Varying a minibinder against a putative phage metallopeptidase

The starting design is a helical minibinder of 90 residues that lays its second helix across strands and loops of its target, a putative phage metallopeptidase domain-containing protein. Its first and fourth helices add flanking contacts.

Target sequence: MRVRSVAKRVKFEFESAEDVKERIHEIVNKLDLGHVDVINVYCVRSTGSGARAYARIWGLSKIFQFAAGFKPTYVIEVLSHYYDKLSEEEKIKVLIHELMHIPKTFSGALKPHSGKHHRINSREVNKLFQQYMEVDL

Starting binder: SEEEYEEKDFAILRLLIEAIKAAKEAGDRAAEERAWIQLVGATDLIEEEVRRAGLPVDVDRLYRRLIDLTDDEDVKAFLRKRNEERARER

A model of the two together, with the target as the first chain:
């Protein structure tokens, strides 16, 4: 018999992540990611997700952009249970990884971890992290 | 026009709320999370465009209309919280 109670299922909830937003702005500036329109990147902190990840990035559906005239928009979600426990260095690397999913077109689409002309892996993230650490703002 | 902006936003948000309902009914947690993030992103975008560009959308009324249409208590709570937070900033 399978029993599932409301008390055992954690609701998927969000709050604004101003700390993440400030960090995203800093990373974009230090790495000179000119294609990232930071005004249209929103940051949230979630709890209760079924995912096992530190962060995720989402693009708003293209049909909403077309139908409602929304600008291309991304949401970076940090999963509080995993992300909040990280060191500051680890947090920066996680956010760099998510930003690497944003294509040069800033179209609302997401680049996969590997494709014809790019790769998102720890080596590339570490390379960008070293650049981040070398920039004196 | 004001009516055109508000009705487009209403239609999109309503579709996202319906997507949350459908995902819950199907037991599809990934789809539910995807629909939620889209709703959060759309509300953030709408609110920022009203604030930054002065678009003619009465966001309080928009969310109250959606609250009146849905029976999802989590969605109602989310939209009410958004209206309350904006009211405190005024």
């Amino acid at each position: 018999m399978r029993v599932r109670s409301v008390a055992k299922r954690v609701k998927f909830e969000f709050e604004s992540a101003e700390d993440v937003k400030e960090r995203i702005h800093e990373i974009v500036n230090k790495l000179d990611l000119g294609h990232v329109d930071v005004i249209n990147v929103y940051c949230v902190r979630s709890t209760g997700s079924g995912a096992r990840a530190y962060a995720r990035i989402w693009g708003l559906s293209k049909i909403f952009q077309f139908a409602a005239g929304f600008k291309p928009t991304y949401v970076i979600e940090v999963l509080s249970h995993y992300y909040d426990k990280l060191s500051e260095e680890e947090k920066i690397k996680v956010l760099i990884h998510e930003l690497m999913h944003i294509p040069k077109t800033f179209s609302g689409a997401l680049k996969p971890h590997s494709g014809k002309h790019h790769r998102i892996n720890s080596r590339e993230v570490n390379k960008l992290f070293q650049q981040y650490m070398e920039v004196d703002l | 026009s004001e009516e055109e902006y508000e009705e487009k936003d209403f239609a999109i948000l309503r579709l996202l709320i319906e997507a949350i309902k459908a995902a819950k009914e199907a037991g599809d947690r990934a789809a539910e999370e995807r629909a939620w993030i889209q709703l959060v992103g759309a509300t953030d975008l709408i609110e920022e465009e009203v604030r930054r560009a002065g678009l003619p959308v009465d966001v309080d009324r928009l969310y109250r209309r959606l609250i009146d249409l849905t029976d999802d208590e989590d969605v109602k709570a989310f939209l009410r919280k958004r209206n309350e937070e904006r009211a405190r900033e005024r």

Every structure and effect on binding here is computed, not measured. Each step makes substitutions in the running best binder, and only improvements are carried forward.

Is Asp44 to Met, at a second-helix position resting against target Tyr42, predicted to improve on the start? Yes, greatly, and it becomes the running best. Methionine keeps that contact and reaches target Val44, so this patch probably prefers a nonpolar chain to a charge.

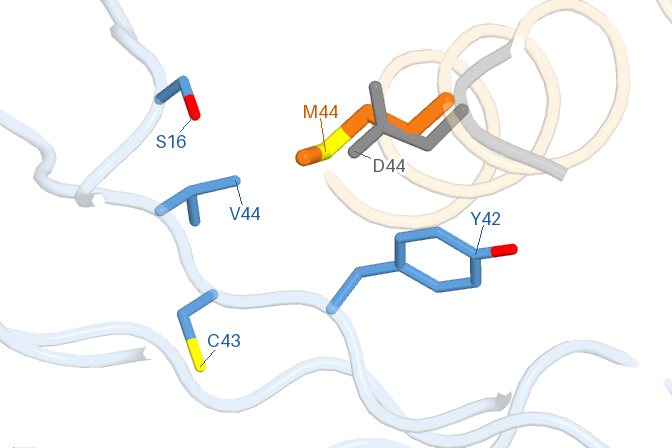
Asp44 to Met beside target Tyr42 and Val44, with the old side chain gray, the new one orange and target residues blue. Only one of the repeated predictions is pictured each time, with dashes for its possible hydrogen bonds; the discussion ignores those that don't recur across predictions.

Binder Glu33 forms a salt bridge with target Arg56 and hydrogen bonds with Ser49 and Gly50, while binder Gln38 bonds to the target backbone at Gly59 and Ser61. How do Glu33 to Met and Gln38 to Phe alter the modelled interaction? They weaken it. Both newcomers make nonpolar contacts, which apparently cannot replace the lost polar bonds.

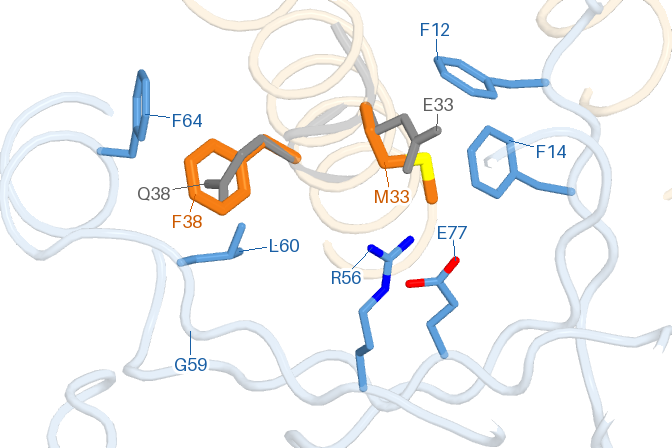
Glu33 to Met and Gln38 to Phe, with target Arg56, Gly59 and Phe64.

What happens to predicted affinity with Leu16 to Trp, where the first helix meets target Phe64, and Glu33 to Leu, at the salt bridge? It falls sharply. No reliable pose emerges, so contacts cannot explain why.

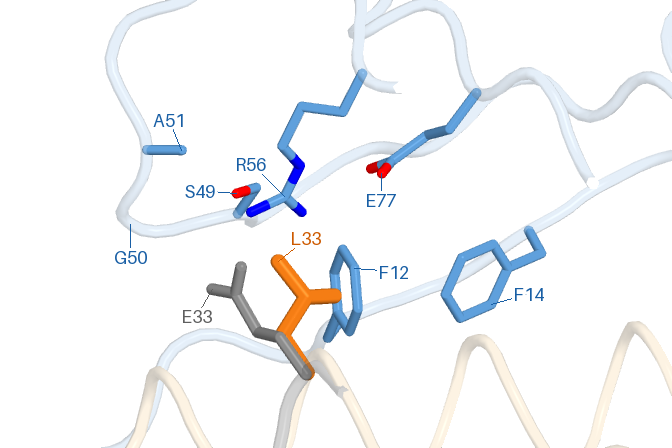
Glu33 to Leu, laid onto the earlier pose, near target Ser49 and Arg56.

Binder Ile12 leans on target Phe64, and binder Gly41 grazes target Leu60 and Val75. Are Ile12 to Phe and Gly41 to Ala expected to beat the running best? No, they are a setback. The ring adds target Ala68 and Phe70 and alanine meets Leu60, but binder Ile37 and Glu48 lose contacts, perhaps because the added bulk shifts the helices.

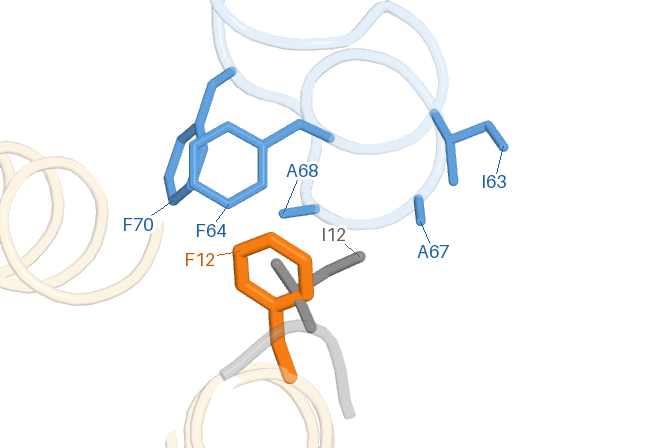
Ile12 to Phe among target Phe64, Ala68 and Phe70.

Binder Ala11 has no lasting target contact, while Leu45 lies against target Tyr42 and Phe70. How do Ala11 to Gly and Leu45 to Pro change the computed interaction? It is much diminished. Proline keeps leucine's partners, but proline and glycine both tend to destabilize helices, which is the likely cost.

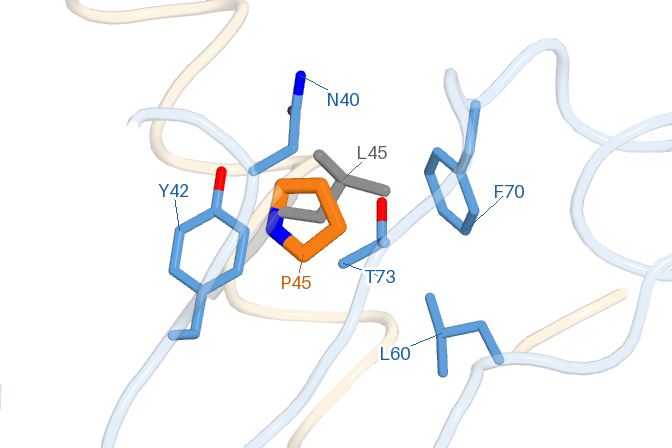
Leu45 to Pro beside target Tyr42 and Phe70.

How does predicted affinity respond to Ile12 to Phe, next to target Phe64, with Glu33 to Asn, opposite target Arg56? It drops steeply. The ring again gains contacts, and asparagine hydrogen bonds to Arg56. Losing the salt bridge and the bonds to target Ser49 and Gly50 may outweigh both.

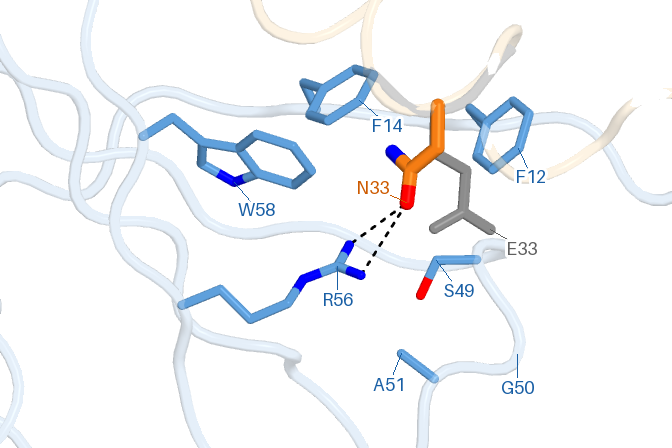
Glu33 to Asn near target Ser49, Gly50 and Arg56.

Binder Val40 sits on target Phe14, and binder Arg52 skims target Ile39 and Asn40. Are Val40 to Ala and Arg52 to Lys a predicted improvement? No, the variant does worse. Alanine still touches Phe14 and lysine stays peripheral, but binder Ile37 loses Phe14, suggesting looser packing around that ring.

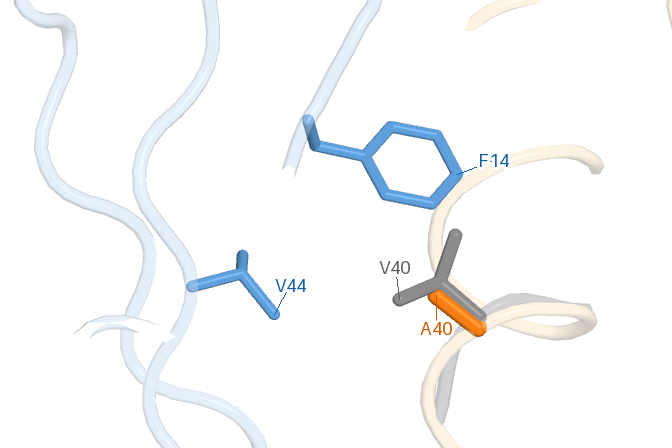
Val40 to Ala beside target Phe14 and Val44.

Binder Ile37 nestles among target Phe12, Phe14, Trp58, Val75 and Glu77, and binder Met44 covers target Tyr42 and Val44. What do Ile37 to Trp and Met44 to Phe do to the modelled interaction? They weaken it severely, leaving the binder's placement uncertain. One or both rings may be too bulky.

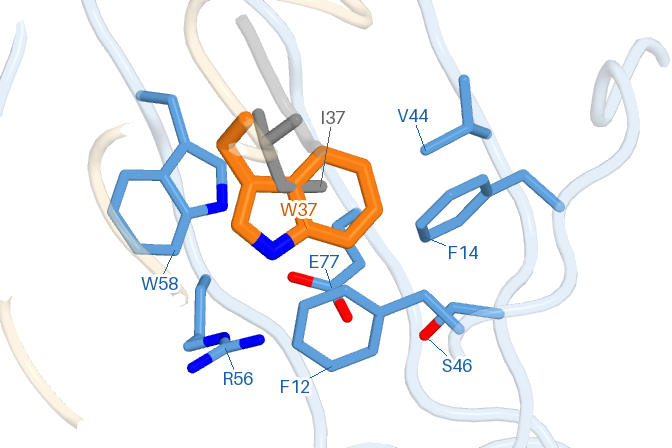
Ile37 to Trp among target Phe12, Phe14 and Trp58.

What is the effect on predicted affinity of Val40 to Glu, at the contact with target Phe14? A large decrease, with no dependable pose. Pressing a carboxylate against an aromatic ring probably strips away its water without compensation.

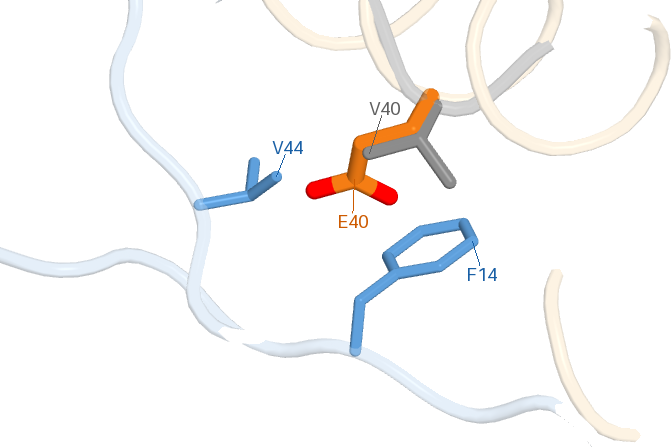
Val40 to Glu beside target Phe14 and Val44.

Is Ile37 to Arg, within the target's cluster of Phe12, Phe14 and Trp58, expected to improve on the running best? No, it is far worse. Arginine pairs with target Glu77 but approaches the positive target Arg56, whose salt bridge to binder Glu33 disappears. Repulsion and a partly buried charge are plausible causes.

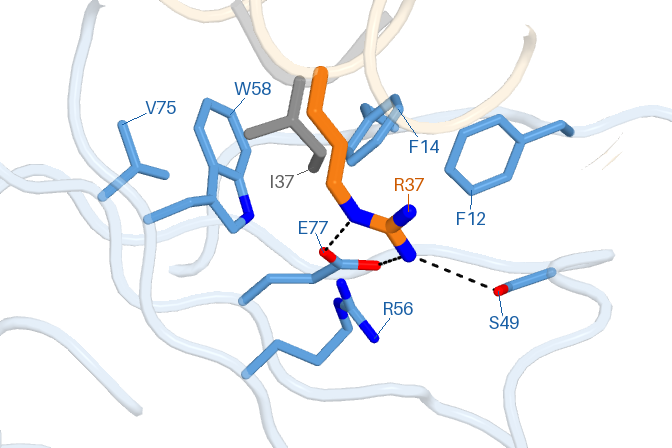
Ile37 to Arg with target Arg56, Trp58 and Glu77.

Binder Ala42 only brushes target Leu60. How does Ala42 to Ser alter the computed interaction? It is essentially unchanged, so alanine stays. Serine touches target Phe70, and either small side chain seems to fit.

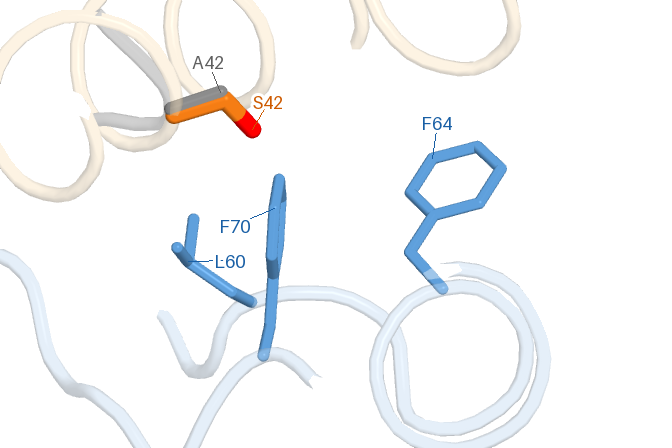
Ala42 to Ser near target Leu60, Phe64 and Phe70.

Binder Leu45 contacts target Tyr42 and Phe70, while Phe78, on the binder's fourth helix, has no consistent partner. How do Leu45 to Phe and Phe78 to Arg affect predicted affinity? It increases, and both join the running best. The new ring keeps leucine's partners and adds target Lys71, perhaps filling that aromatic patch better. Arginine meets target Glu13 and bonds to the backbone of target Phe12.

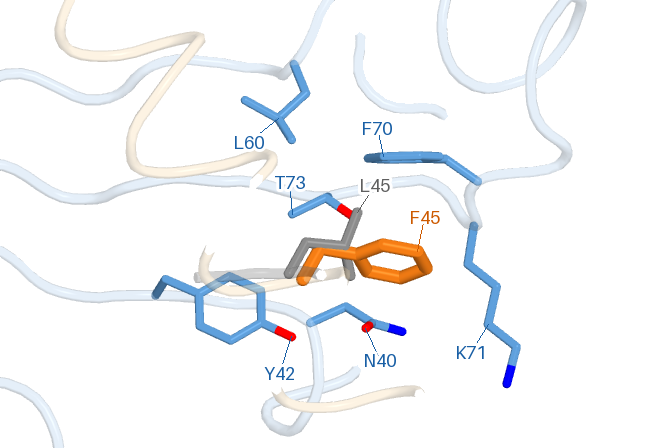
Leu45 to Phe among target Tyr42, Phe70 and Lys71.

Is Phe45 to Asp, replacing that ring against target Tyr42, Phe70 and Lys71, predicted to be an advance? No, it is a large setback, with no trustworthy pose. A short, charged side chain probably suits the aromatic patch poorly.

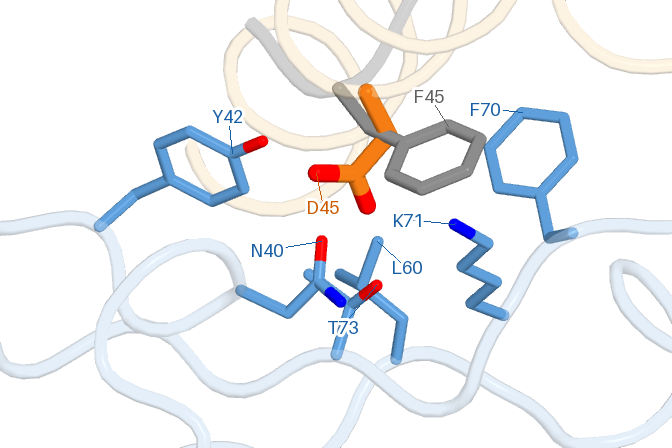
Phe45 to Asp, laid onto the earlier pose, near target Tyr42 and Phe70.

Binder Arg78 bonds to the target backbone, and binder Glu89 lies near the like-charged target Glu18. How do Arg78 to Phe and Glu89 to Ser change the modelled interaction? Hardly at all, and neither is kept. Neither new residue holds a target contact, which suggests that the earlier gain owes more to Phe45 than to Arg78.

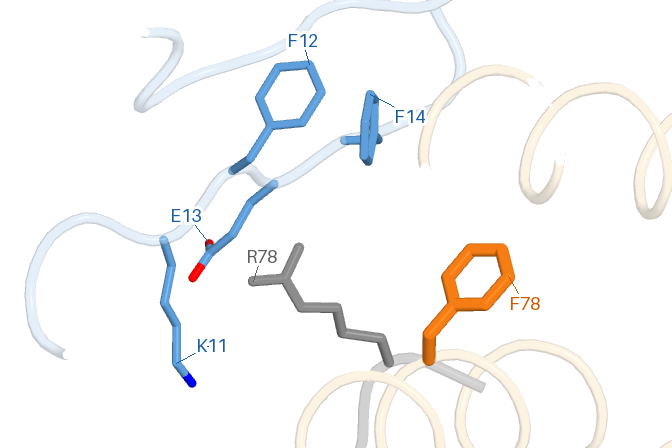
Arg78 to Phe beside target Phe12 and Glu13.

Where does predicted affinity go with Ile12 to Phe, against target Phe64, and Ile37 to Val, against target Phe12, Trp58 and Val75? Far down. Valine keeps those neighbors and the ring gains others, so the contacts offer little explanation.

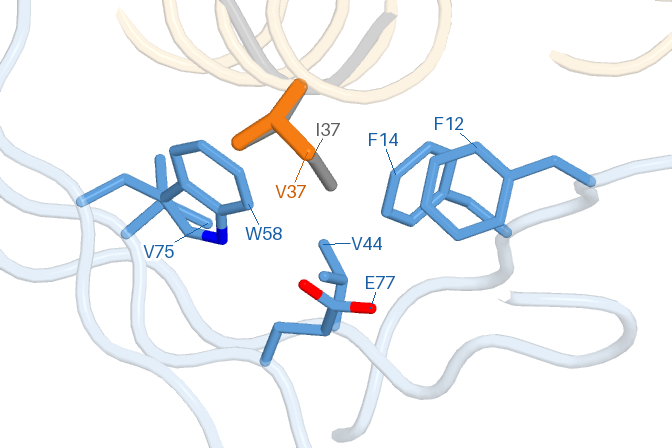
Ile37 to Val among target Phe12, Trp58 and Val75.

Binder Glu49 just reaches target Lys71. Is Glu49 to Gln expected to surpass the running best? No, they are roughly equal, and glutamate stays. Glutamine merely grazes target Asn40, so the negative charge here seems dispensable.

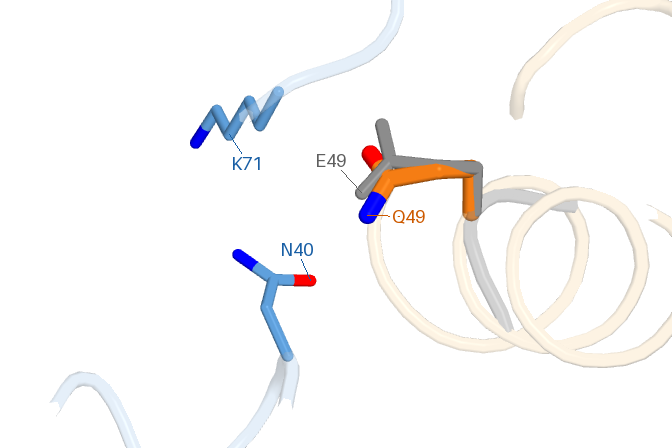
Glu49 to Gln near target Asn40 and Lys71.

How is the computed interaction altered by Ile12 to Tyr, beside target Phe64, and Gln38 to Ser, at the bonds to target Gly59 and Ser61? It is greatly diminished. Serine loses those bonds, probably being too short. Tyrosine adds target Ala68 and Phe70 but may displace the first helix, where binder Lys8 and Leu16 lose contact.

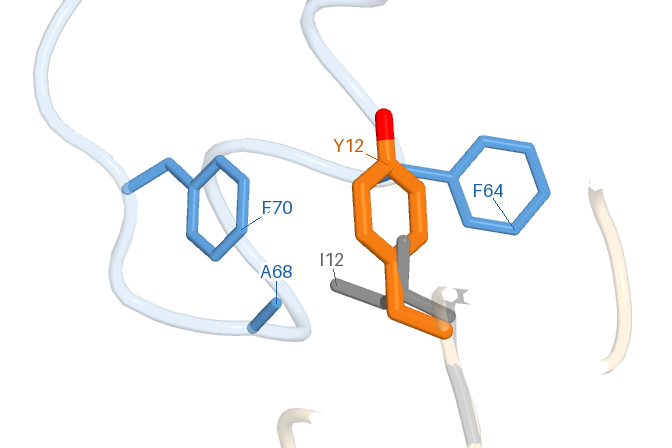
Ile12 to Tyr among target Phe64, Ala68 and Phe70.

Binder Glu49 skirts target Lys71, and binder Asp74 forms a salt bridge with target Lys11. What do Glu49 to Arg and Asp74 to Gln do to predicted affinity? They raise it, giving a new running best. Arginine only brushes target Ala68 and Phe70. Glutamine lies along Lys11 and bonds to the backbone of target Phe12, while binder Arg78 moves its bond to the backbone of target Phe14. These bonds may help, though neither substitution is tested alone.

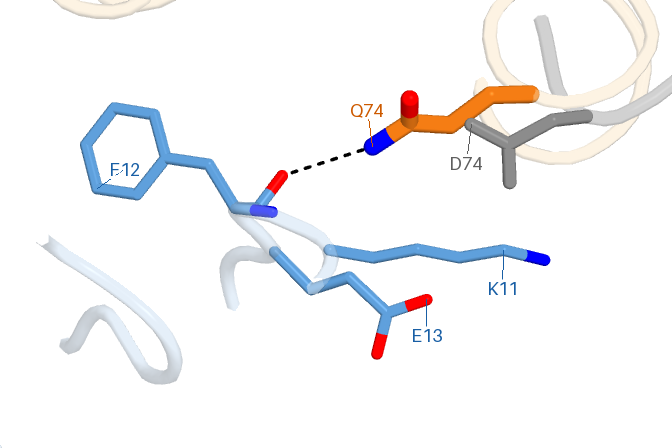
Asp74 to Gln beside target Lys11, Phe12 and Glu13.

Binder Gln38 bonds to target Gly59 and Ser61, and binder Gly41 lightly touches target Leu60 and Val75. Are Gln38 to Tyr and Gly41 to Val a predicted improvement? No, they fare far worse. Tyrosine loses the Ser61 bond. Valine meets target Tyr42 and Val75, possibly wedging the helix away, since binder Phe45 loses target Tyr42 and Lys71.

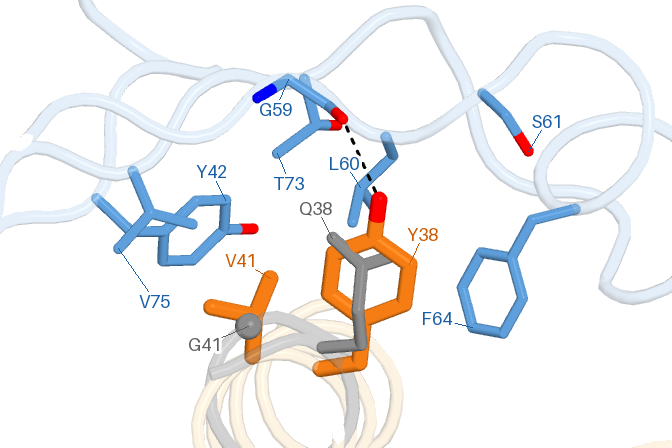
Gln38 to Tyr and Gly41 to Val, with target Tyr42, Gly59, Ser61 and Val75.

The best design overall carries Met44, Phe45, Arg49, Gln74 and Arg78. Its interface is modelled with confidence, and it is predicted to bind far better than the start.

Final binder: SEEEYEEKDFAILRLLIEAIKAAKEAGDRAAEERAWIQLVGATMFIEERVRRAGLPVDVDRLYRRLIDLTDDEQVKARLRKRNEERARER

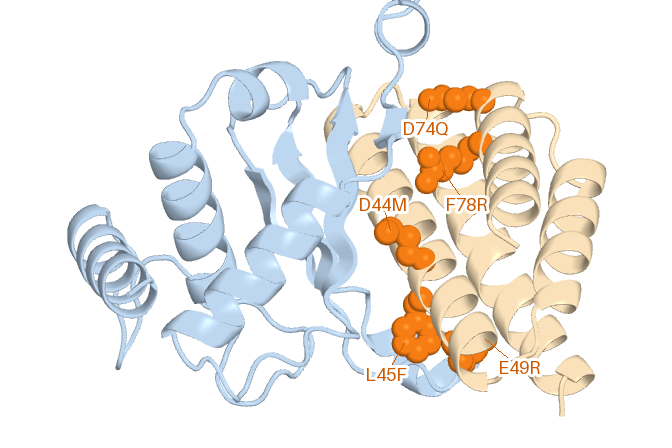
The final complex, with the target pale blue, the binder pale orange and side chains that differ from the start as orange spheres.

The predictions favor a binder whose second helix presents a well-fitted nonpolar face: Trp36, Ile37 and Val40 at the target's cluster of Phe12, Phe14 and Trp58, Met44 over target Tyr42 and Val44, and Phe45 against target Tyr42 and Phe70. They also favor keeping polar side chains with enough reach, namely Glu33 for target Arg56 and Ser49, and Gln38 for the backbone at target Gly59 and Ser61. At the margins, binder Gln74 and Arg49 are favored as a pair, while positions 42 and 78 appear more tolerant.

The clearest things to avoid are charges on the binder's nonpolar face, such as arginine at 37 or an acid at 40, 44 or 45. The predictions also disfavor helix-breaking residues, aromatic rings at 12 and added bulk at 41, though that evidence comes from paired substitutions. Extra contacts seem to be worth little when they cost the existing polar bonds or disturb the seating of the helix.